User: Which surface of inosose dehydratase does this 64-residue minibinder cover?

Target: MNDEEWDLLTGGLNRLGRIAKEKGMVLTFHHHMGTVVQTEEEIDRFMASVDPELVFLLFDSGHLSFAGIDPEKVLRKYVDRVRHVHLKDLRKRVVEQSRNEKWSFLKGVREGTFTVPGDGDVDFAPIFKILEEADYRGWVVVEAEQDPAKANPLEYALKARKYIAKHTGL

Starting binder: FRDVRIAFRMPPESKATQLMDAGAPIIVFLELTRPDGSTIGLAITRDGDLLVIDGDEISRYRLN

This is the structural model for those sequences.
Amino acid sequence: MNDEEWDLLTGGLNRLGRIAKEKGMVLTFHHHMGTVVQTEEEIDRFMASVDPELVFLLFDSGHLSFAGIDPEKVLRKYVDRVRHVHLKDLRKRVVEQSRNEKWSFLKGVREGTFTVPGDGDVDFAPIFKILEEADYRGWVVVEAEQDPAKANPLEYALKARKYIAKHTGL
Amino acid sequence: FRDVRIAFRMPPESKATQLMDAGAPIIVFLELTRPDGSTIGLAITRDGDLLVIDGDEISRYRLN
């Protein structure tokens, strides 16, 4: 995107964030892989360009890890501007295979790229510590997009709940 | 931790993932969180559309 396109995007989002605030809602930006704003440099530019009182960050550990970005680094930088959290764990072996075989994103999801916190390769301990030290308040969502034939949703939700309780007391 | 709430969303794939797999030209994804904690997904496309994702429904609006 060029500078004019960046200005139009961020200006529009500031307006949307103001409308959301007036209605008692919170607007968060989701750094989803496969979009224009997904790399660490792009995230940094986005966050510098939007109004910190109007447009906040949705922290997603899985998508950052998938993009090759250290989730701890990003969270430490922006934790005071985070208002929504997705705890998504990731299997590095599957990510490597998806890249080597040039799978679509959805194919990677179905092959087990993502899983619940504690079941993959993301180190959540520093993530939980940063959130606690910053006095984060709001939602923490476990969203593991998994093939239900390979990962029973109830079993995996219970596994994640136990992991989160053990490591956070929540 | 104070005032932290945990939710579980266990779909096989999210609507965002489905849009990406369909080749939608998405610039950015966003979420609006209502006071009750429910969320509405938003996607802005290169073509100047706003996609509103509410549960299983996707609505399209022209931005201008």
């Amino acid at each position: 995107m060029n500078d004019e396109e960046w200005d139009l995007l961020t200006g529009g989002l500031n307006r949307l964030g103001r409308i959301a605030k007036e209605k008692g809602m919170v607007l968060t930006f989701h750094h989803h892989m496969g979009t224009v704003v997904q790399t660490e440099e792009e995230i940094d530019r986005f966050m510098a360009s939007v109004d910190p009182e109007l447009v906040f960050l949705l922290f997603d550990s899985g998508h950052l890890s998938f993009a090759g970005i250290d989730p701890e680094k990003v969270l430490r930088k922006y934790v005071d501007r985070v208002r929504h959290v997705h705890l998504k764990d990731l299997r590095k072996r599957v990510v490597e295979q998806s890249r080597n075989e040039k799978w679509s994103f959805l194919k990677g999801v179905r092959e087990g790229t993502f899983t619940v916190p504690g079941d993959g390769d993301v180190d959540f301990a520093p993530i939980f510590k940063i959130l606690e030290e910053a006095d984060y308040r709001g939602w923490v969502v476990v969203e593991a997009e998994q093939d239900p034939a390979k990962a029973n949703p109830l079993e995996y939700a219970l596994k994640a709940r136990k992991y989160i309780a053990k490591h956070t007391g929540l | 931790f104070r005032d932290v709430r945990i939710a579980f969303r266990m779909p096989p794939e999210s609507k965002a993932t489905q849009l990406m797999d369909a080749g939608a030209p998405i610039i950015v994804f966003l979420e609006l969180t209502r006071p009750d904690g429910s969320t509405i997904g938003l996607a802005i496309t290169r073509d100047g559309d706003l996609l509103v994702i509410d549960g299983d429904e996707i609505s399209r609006y022209r931005l201008n």

Model: It covers two target strands and the helices and loops around them. The binder's first strand pairs with target Gly138 to Val142, its second with target Val26 to His30, and a helix between them lies near target Phe105 and Leu106. All structures and outcomes here are computed rather than measured, with each change judged from its predicted interface.

User: What does p.Thr33Val do in the binder's second strand?

Model: It is predicted to strengthen binding. Valine keeps the backbone hydrogen bond to target Val26 and adds contact with target His84. Replacing a hydroxyl with a methyl preserves the branched shape that suits strands and may fit better against that ring. This variant becomes the parent sequence, on which further changes are made.

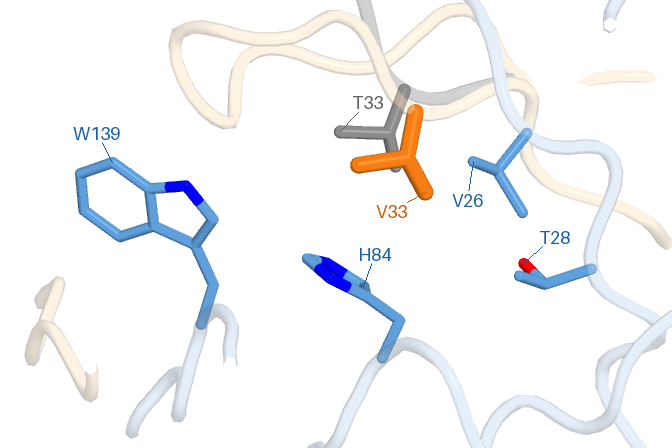
The change p.Thr33Val, with the old side chain gray, the new one orange, and target Val26, Thr28, His84 and Trp139 blue. Only one of the repeated predictions is pictured each time, with dashes for its possible hydrogen bonds; a bond that most other predictions lack is treated as absent in the text.

User: What about p.Arg2Tyr with p.Thr39Asp?

Model: Predicted binding is essentially unchanged, so neither is kept. In the binder's opening loop, tyrosine rests against target Arg137 and removes a like-charge pairing. In the third strand, aspartate hydrogen-bonds to target His84, which threonine simply touches. Binder Asp3 loses its salt bridge to target Arg137, however, which may offset any gain.

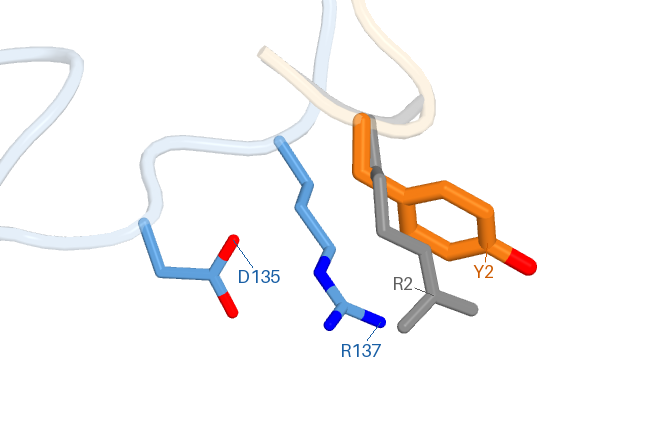
The change p.Arg2Tyr beside target Asp135 and Arg137.

User: How does p.Ser14Asp fare, in the loop before the binder's helix?

Model: It ranks about level with the parent sequence, which stays. Serine's hydrogen bonds to target Glu145 give way to neighboring negative charges, and binder Glu13 loses its salt bridge to target Arg110. New contacts, including binder Met10 with target Val116, may compensate.

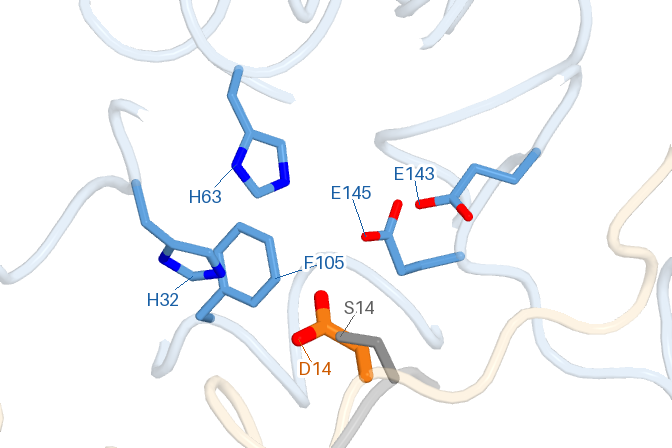
The change p.Ser14Asp among target His32, Glu143 and Glu145.

User: And p.Arg34Lys, at the end of the second strand?

Model: Predicted binding is about the same, and arginine stays. Both long, positive side chains lie against target Met25, which suggests that either can supply this contact.

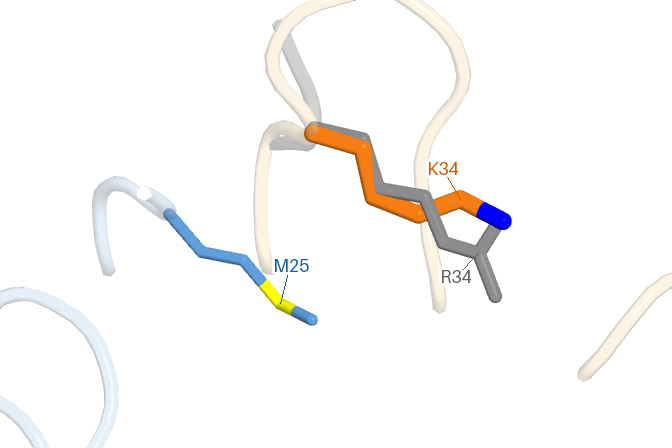
The change p.Arg34Lys next to target Met25.

User: What happens with p.Val4Trp and p.Arg9Phe in the first strand?

Model: The pair makes no clear difference to predicted binding. Tryptophan keeps valine's contacts, reaches target Phe128 and Leu131, and hydrogen-bonds to the backbone of target Tyr136. Phenylalanine keeps the strand pairing but gives up arginine's contact with target Val141 and salt bridge to target Glu143. Gains and losses may cancel, and neither change is carried forward.

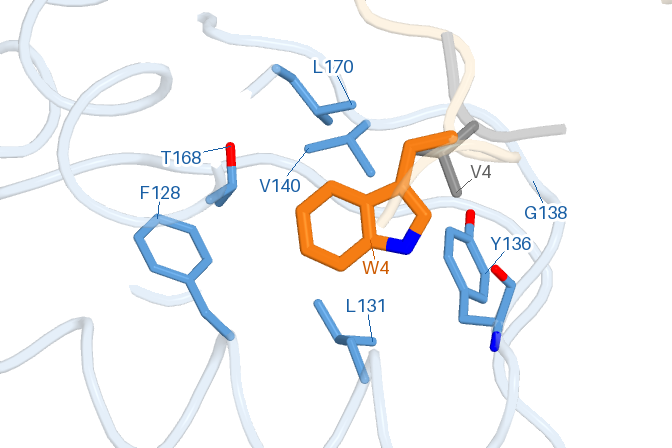
The change p.Val4Trp amid target Phe128, Leu131, Tyr136 and Val140.

User: Suppose p.Arg9Gln comes with p.Ser14Lys?

Model: The variant ranks about the same and is set aside. Glutamine retains only the backbone bond to target Val142, while lysine loses serine's bonds to target Glu145 and finds no stable partner. These polar side-chain interactions appear dispensable, though new nonpolar contacts nearby could mask a cost.

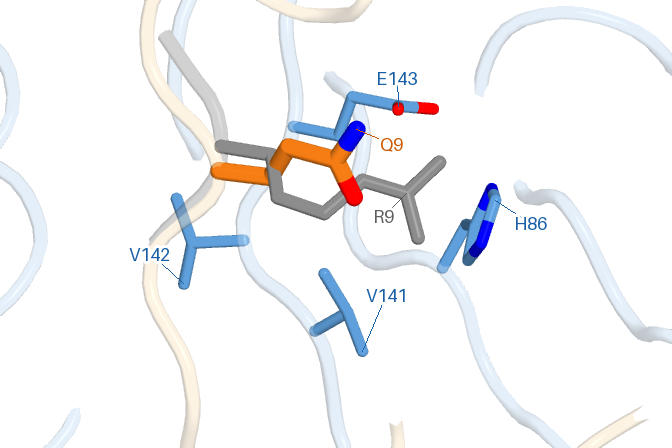
The change p.Arg9Gln with target Val141, Val142 and Glu143.

User: What does p.Leu32Ala do in the second strand?

Model: It leaves predicted binding roughly unchanged. Alanine still touches target Met25 but no longer reaches target Leu27, while binder Pro35 gains a hydrogen bond from its backbone to target Trp139. Bulk seems optional here, but the parent sequence keeps leucine.

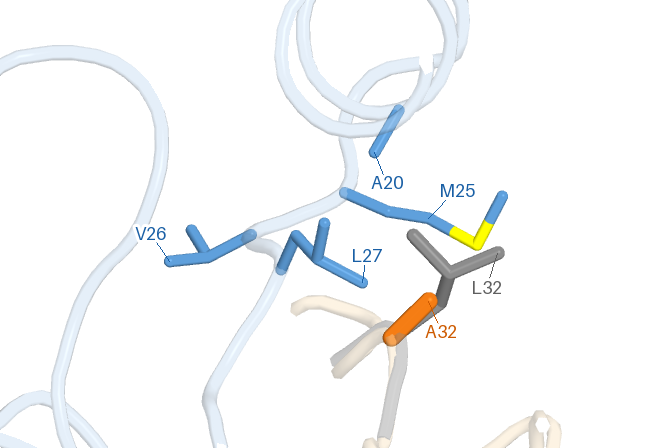
The change p.Leu32Ala near target Ala20, Met25 and Leu27.

User: How about p.Phe1Met together with p.Ile27Leu?

Model: Together they are predicted to stabilize the complex, and both enter the parent sequence. At the binder's tip, methionine keeps contact with target Leu131, Glu132, Thr168 and Leu170 but loses target Phe128. In the second strand, leucine still meets target Met1 and Val36, without the backbone bond to target Val37. Binder Leu30 gains contact with target Phe29. A better nonpolar fit is plausible, but neither change can be credited alone.

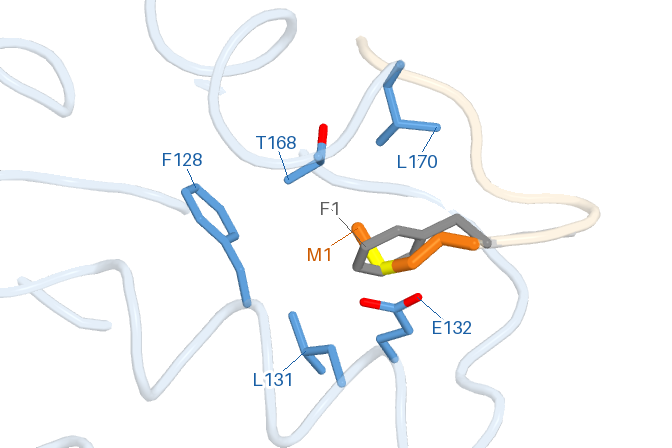
The change p.Phe1Met among target Phe128, Leu131, Glu132, Thr168 and Leu170.

User: What does p.Ser14Asp do in this parent sequence?

Model: Predicted binding is again unchanged, and serine stays. Aspartate trades the bonds to target Glu145 for one to target His32, while sitting near the glutamate's like charge. The binder's loop also shifts its contacts, with Pro12 leaving target Pro148 for target Glu143 and Ala144, so it may be adaptable enough to absorb the change.

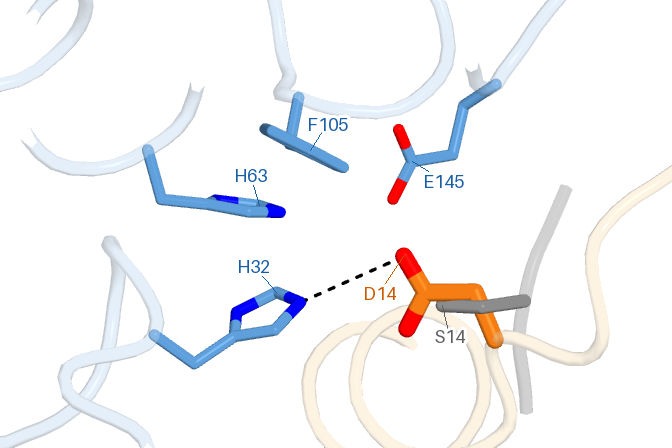
The change p.Ser14Asp with target His32, His63, Phe105 and Glu145.

User: And p.Arg5Asn combined with p.Val33Thr?

Model: This pair is predicted to weaken binding and is dropped. Asparagine preserves the first strand's backbone bonds and contact with target Trp139. Threonine hydrogen-bonds to target His84 in place of valine's nonpolar contact, and binder Asp3 loses its backbone bond to target Gly138. The result fits the earlier preference for valine, although asparagine may contribute.

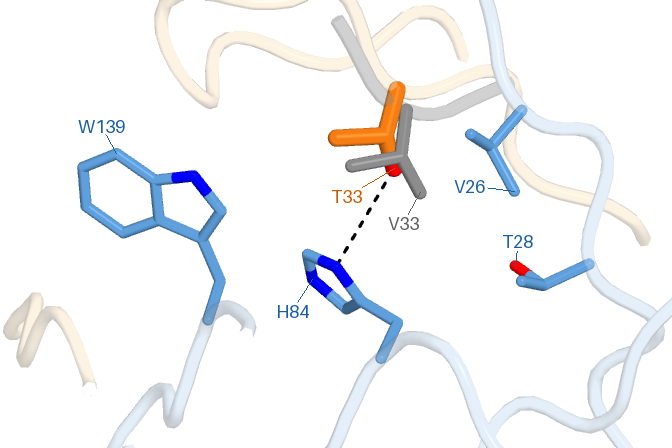
The change p.Val33Thr beside target Val26, Thr28, His84 and Trp139.

User: What comes of p.Met1Leu?

Model: Predicted binding is sharply reduced, so methionine stays. Leucine touches the same target residues, Leu131, Glu132, Thr168 and Leu170, so the contacts do not explain the drop. Being nonpolar is apparently not enough at this position.

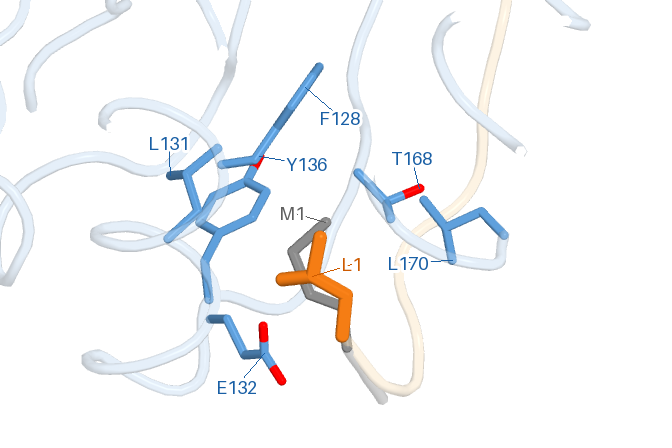
The change p.Met1Leu amid target Leu131, Glu132, Thr168 and Leu170.

User: How does p.Leu30Arg fare, midway along the second strand?

Model: It is predicted to destabilize the complex greatly and is discarded. Leucine sits against target Leu13, Leu27, Thr28 and Phe29, a mostly hydrophobic patch. The arginine variant cannot be placed reliably, so its contacts are unknown, but the cost of burying a charge is a likely explanation.

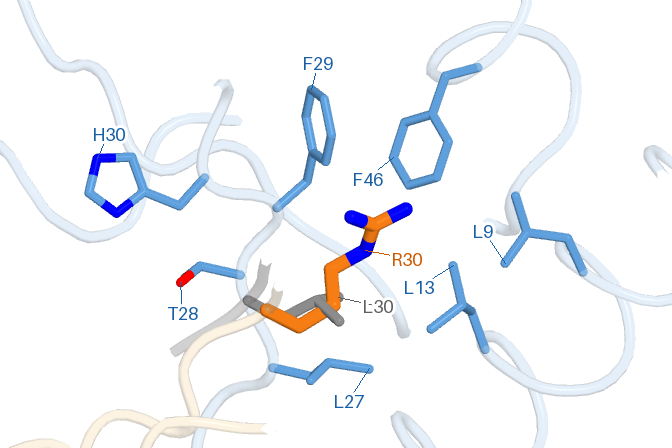
The change p.Leu30Arg with target Leu13, Leu27, Thr28 and Phe29.

User: What about p.Met10His with p.Leu30Gln?

Model: The variant ranks lower, and neither change is kept. Just past the first strand, methionine lies against target Pro153, Tyr156 and Ala157, whereas histidine only grazes that proline. Glutamine keeps target Leu13 and Leu27 but loses target Thr28 and Phe29. Both changes bring polar groups to largely nonpolar surfaces, so either could be responsible.

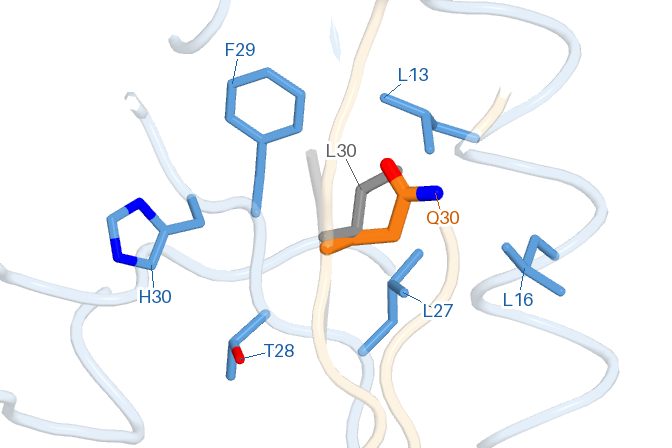
The change p.Leu30Gln near target Leu13, Leu16, Leu27 and Phe29.

User: What does p.Arg9Gln do by itself?

Model: Predicted binding holds steady, and arginine remains. Glutamine keeps the contact with target Val141 and the backbone bond to target Val142, losing only target Glu143. A positive charge therefore seems unnecessary here.

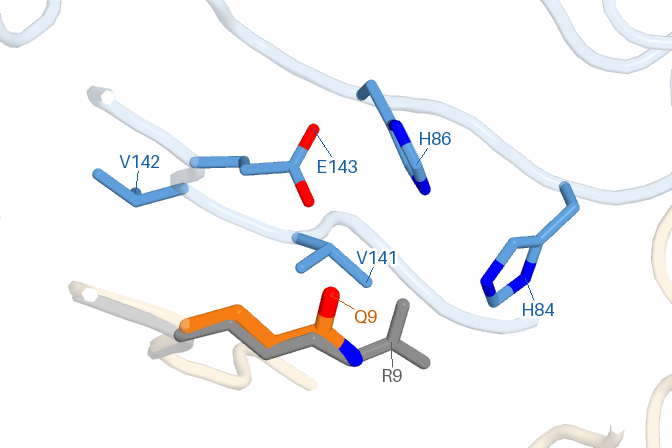
The change p.Arg9Gln alongside target His86, Val141, Val142 and Glu143.

User: And p.Phe29Leu in the second strand?

Model: It ranks level with the parent sequence and is not adopted. Like phenylalanine, leucine bonds through its backbone to target His30 and touches target His32 and Thr35, suggesting that an aromatic ring is not required.

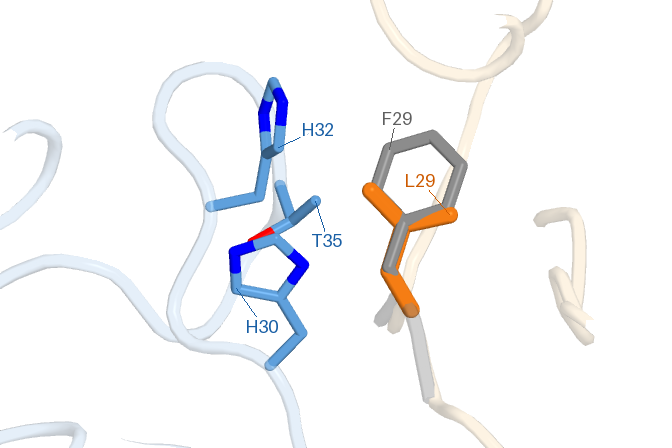
The change p.Phe29Leu beside target His30, His32 and Thr35.

User: What happens with p.Met20Ile in the binder's helix?

Model: It is predicted to boost binding and joins the parent sequence. Both residues touch target Gly34, so that contact does not explain the gain. Elsewhere, binder Val28 picks up target Leu9 and Val37, while binder Thr17 loses target Leu106. The branched side chain may subtly alter how the binder sits.

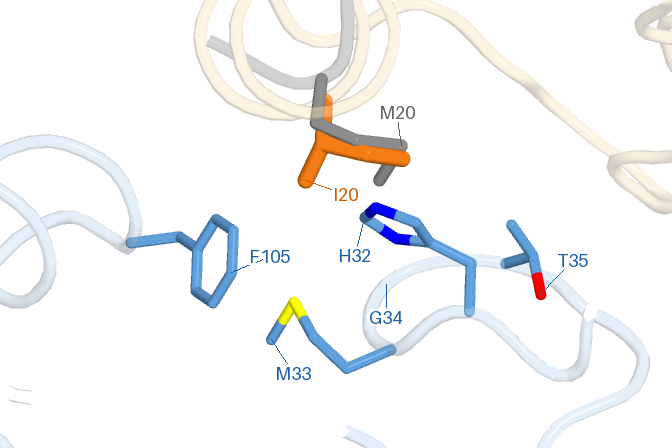
The change p.Met20Ile near target His32, Gly34 and Phe105.

User: How does p.Ile6Val do in the first strand?

Model: Predicted binding is about the same, so isoleucine stays. The smaller valine keeps target Val140 and Leu170 and exchanges target Arg161 for Ile164. Either branched, nonpolar residue seems to suit this spot.

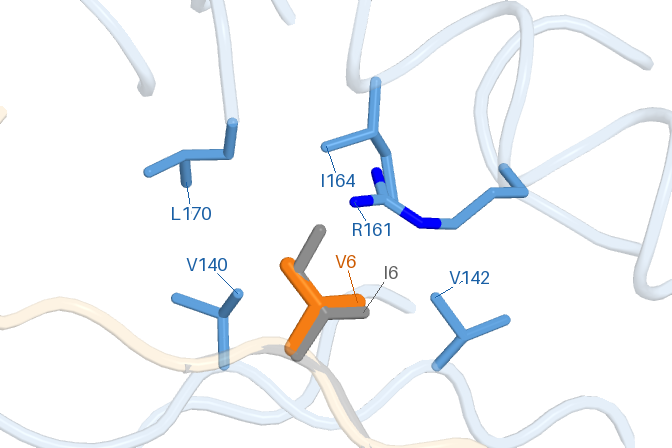
The change p.Ile6Val among target Val140, Arg161, Ile164 and Leu170.

User: What about p.Ala7Arg with p.Met10Phe?

Model: The pair leaves predicted binding essentially unchanged and is not kept. Arginine preserves alanine's first-strand pairing and contact with target Trp139. Phenylalanine keeps methionine's partners and adds target Val116, Val142 and Ala144, yet this broader contact brings the variant no clear advantage.

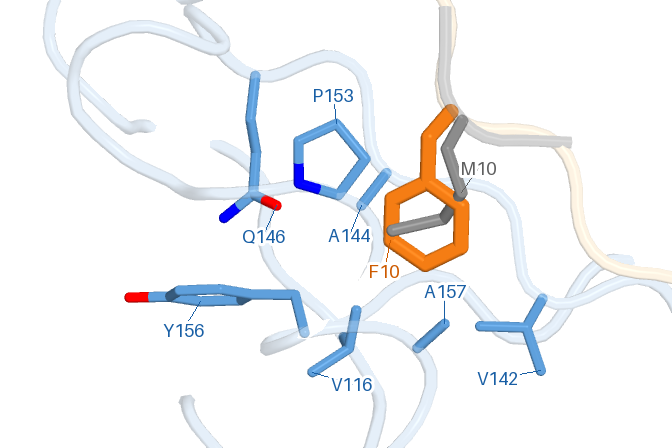
The change p.Met10Phe amid target Val116, Val142, Ala144, Pro153 and Tyr156.

User: Which design ranks highest overall?

Model: The one carrying p.Phe1Met, p.Met20Ile, p.Ile27Leu and p.Thr33Val. It ranks far higher than the starting binder, and its interface is predicted with confidence.

Final binder: MRDVRIAFRMPPESKATQLIDAGAPILVFLELVRPDGSTIGLAITRDGDLLVIDGDEISRYRLN

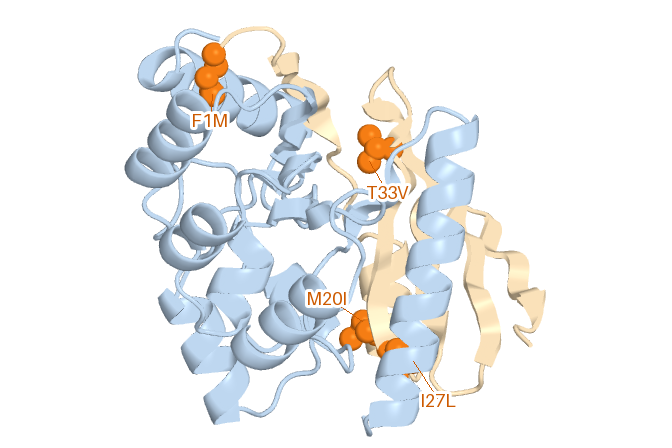
The whole final complex, with the target pale blue, the binder pale orange and side chains that differ from the start as orange spheres.

User: What does this target want from a binder?

Model: The predictions favor two strands paired with the target's backbone, through binder positions 5, 7 and 9 and positions 29, 31 and 33, supported by nonpolar side chains. They favor binder Leu30 against target Leu13, Leu27 and Phe29, binder Val33 beside target His84, and binder Ile20 over target Gly34. Binder Met1 and Leu27 are favored as a pair, and binder position 10 appears suited to a large nonpolar residue facing target Pro153 and Tyr156.

There is latitude at binder positions 6, 9, 14, 29, 32 and 34, where the single changes tried make little predicted difference. The predictions argue most strongly against arginine at binder position 30 and leucine at position 1. They also disfavor threonine at 33 and the combination of polar residues at 10 and 30.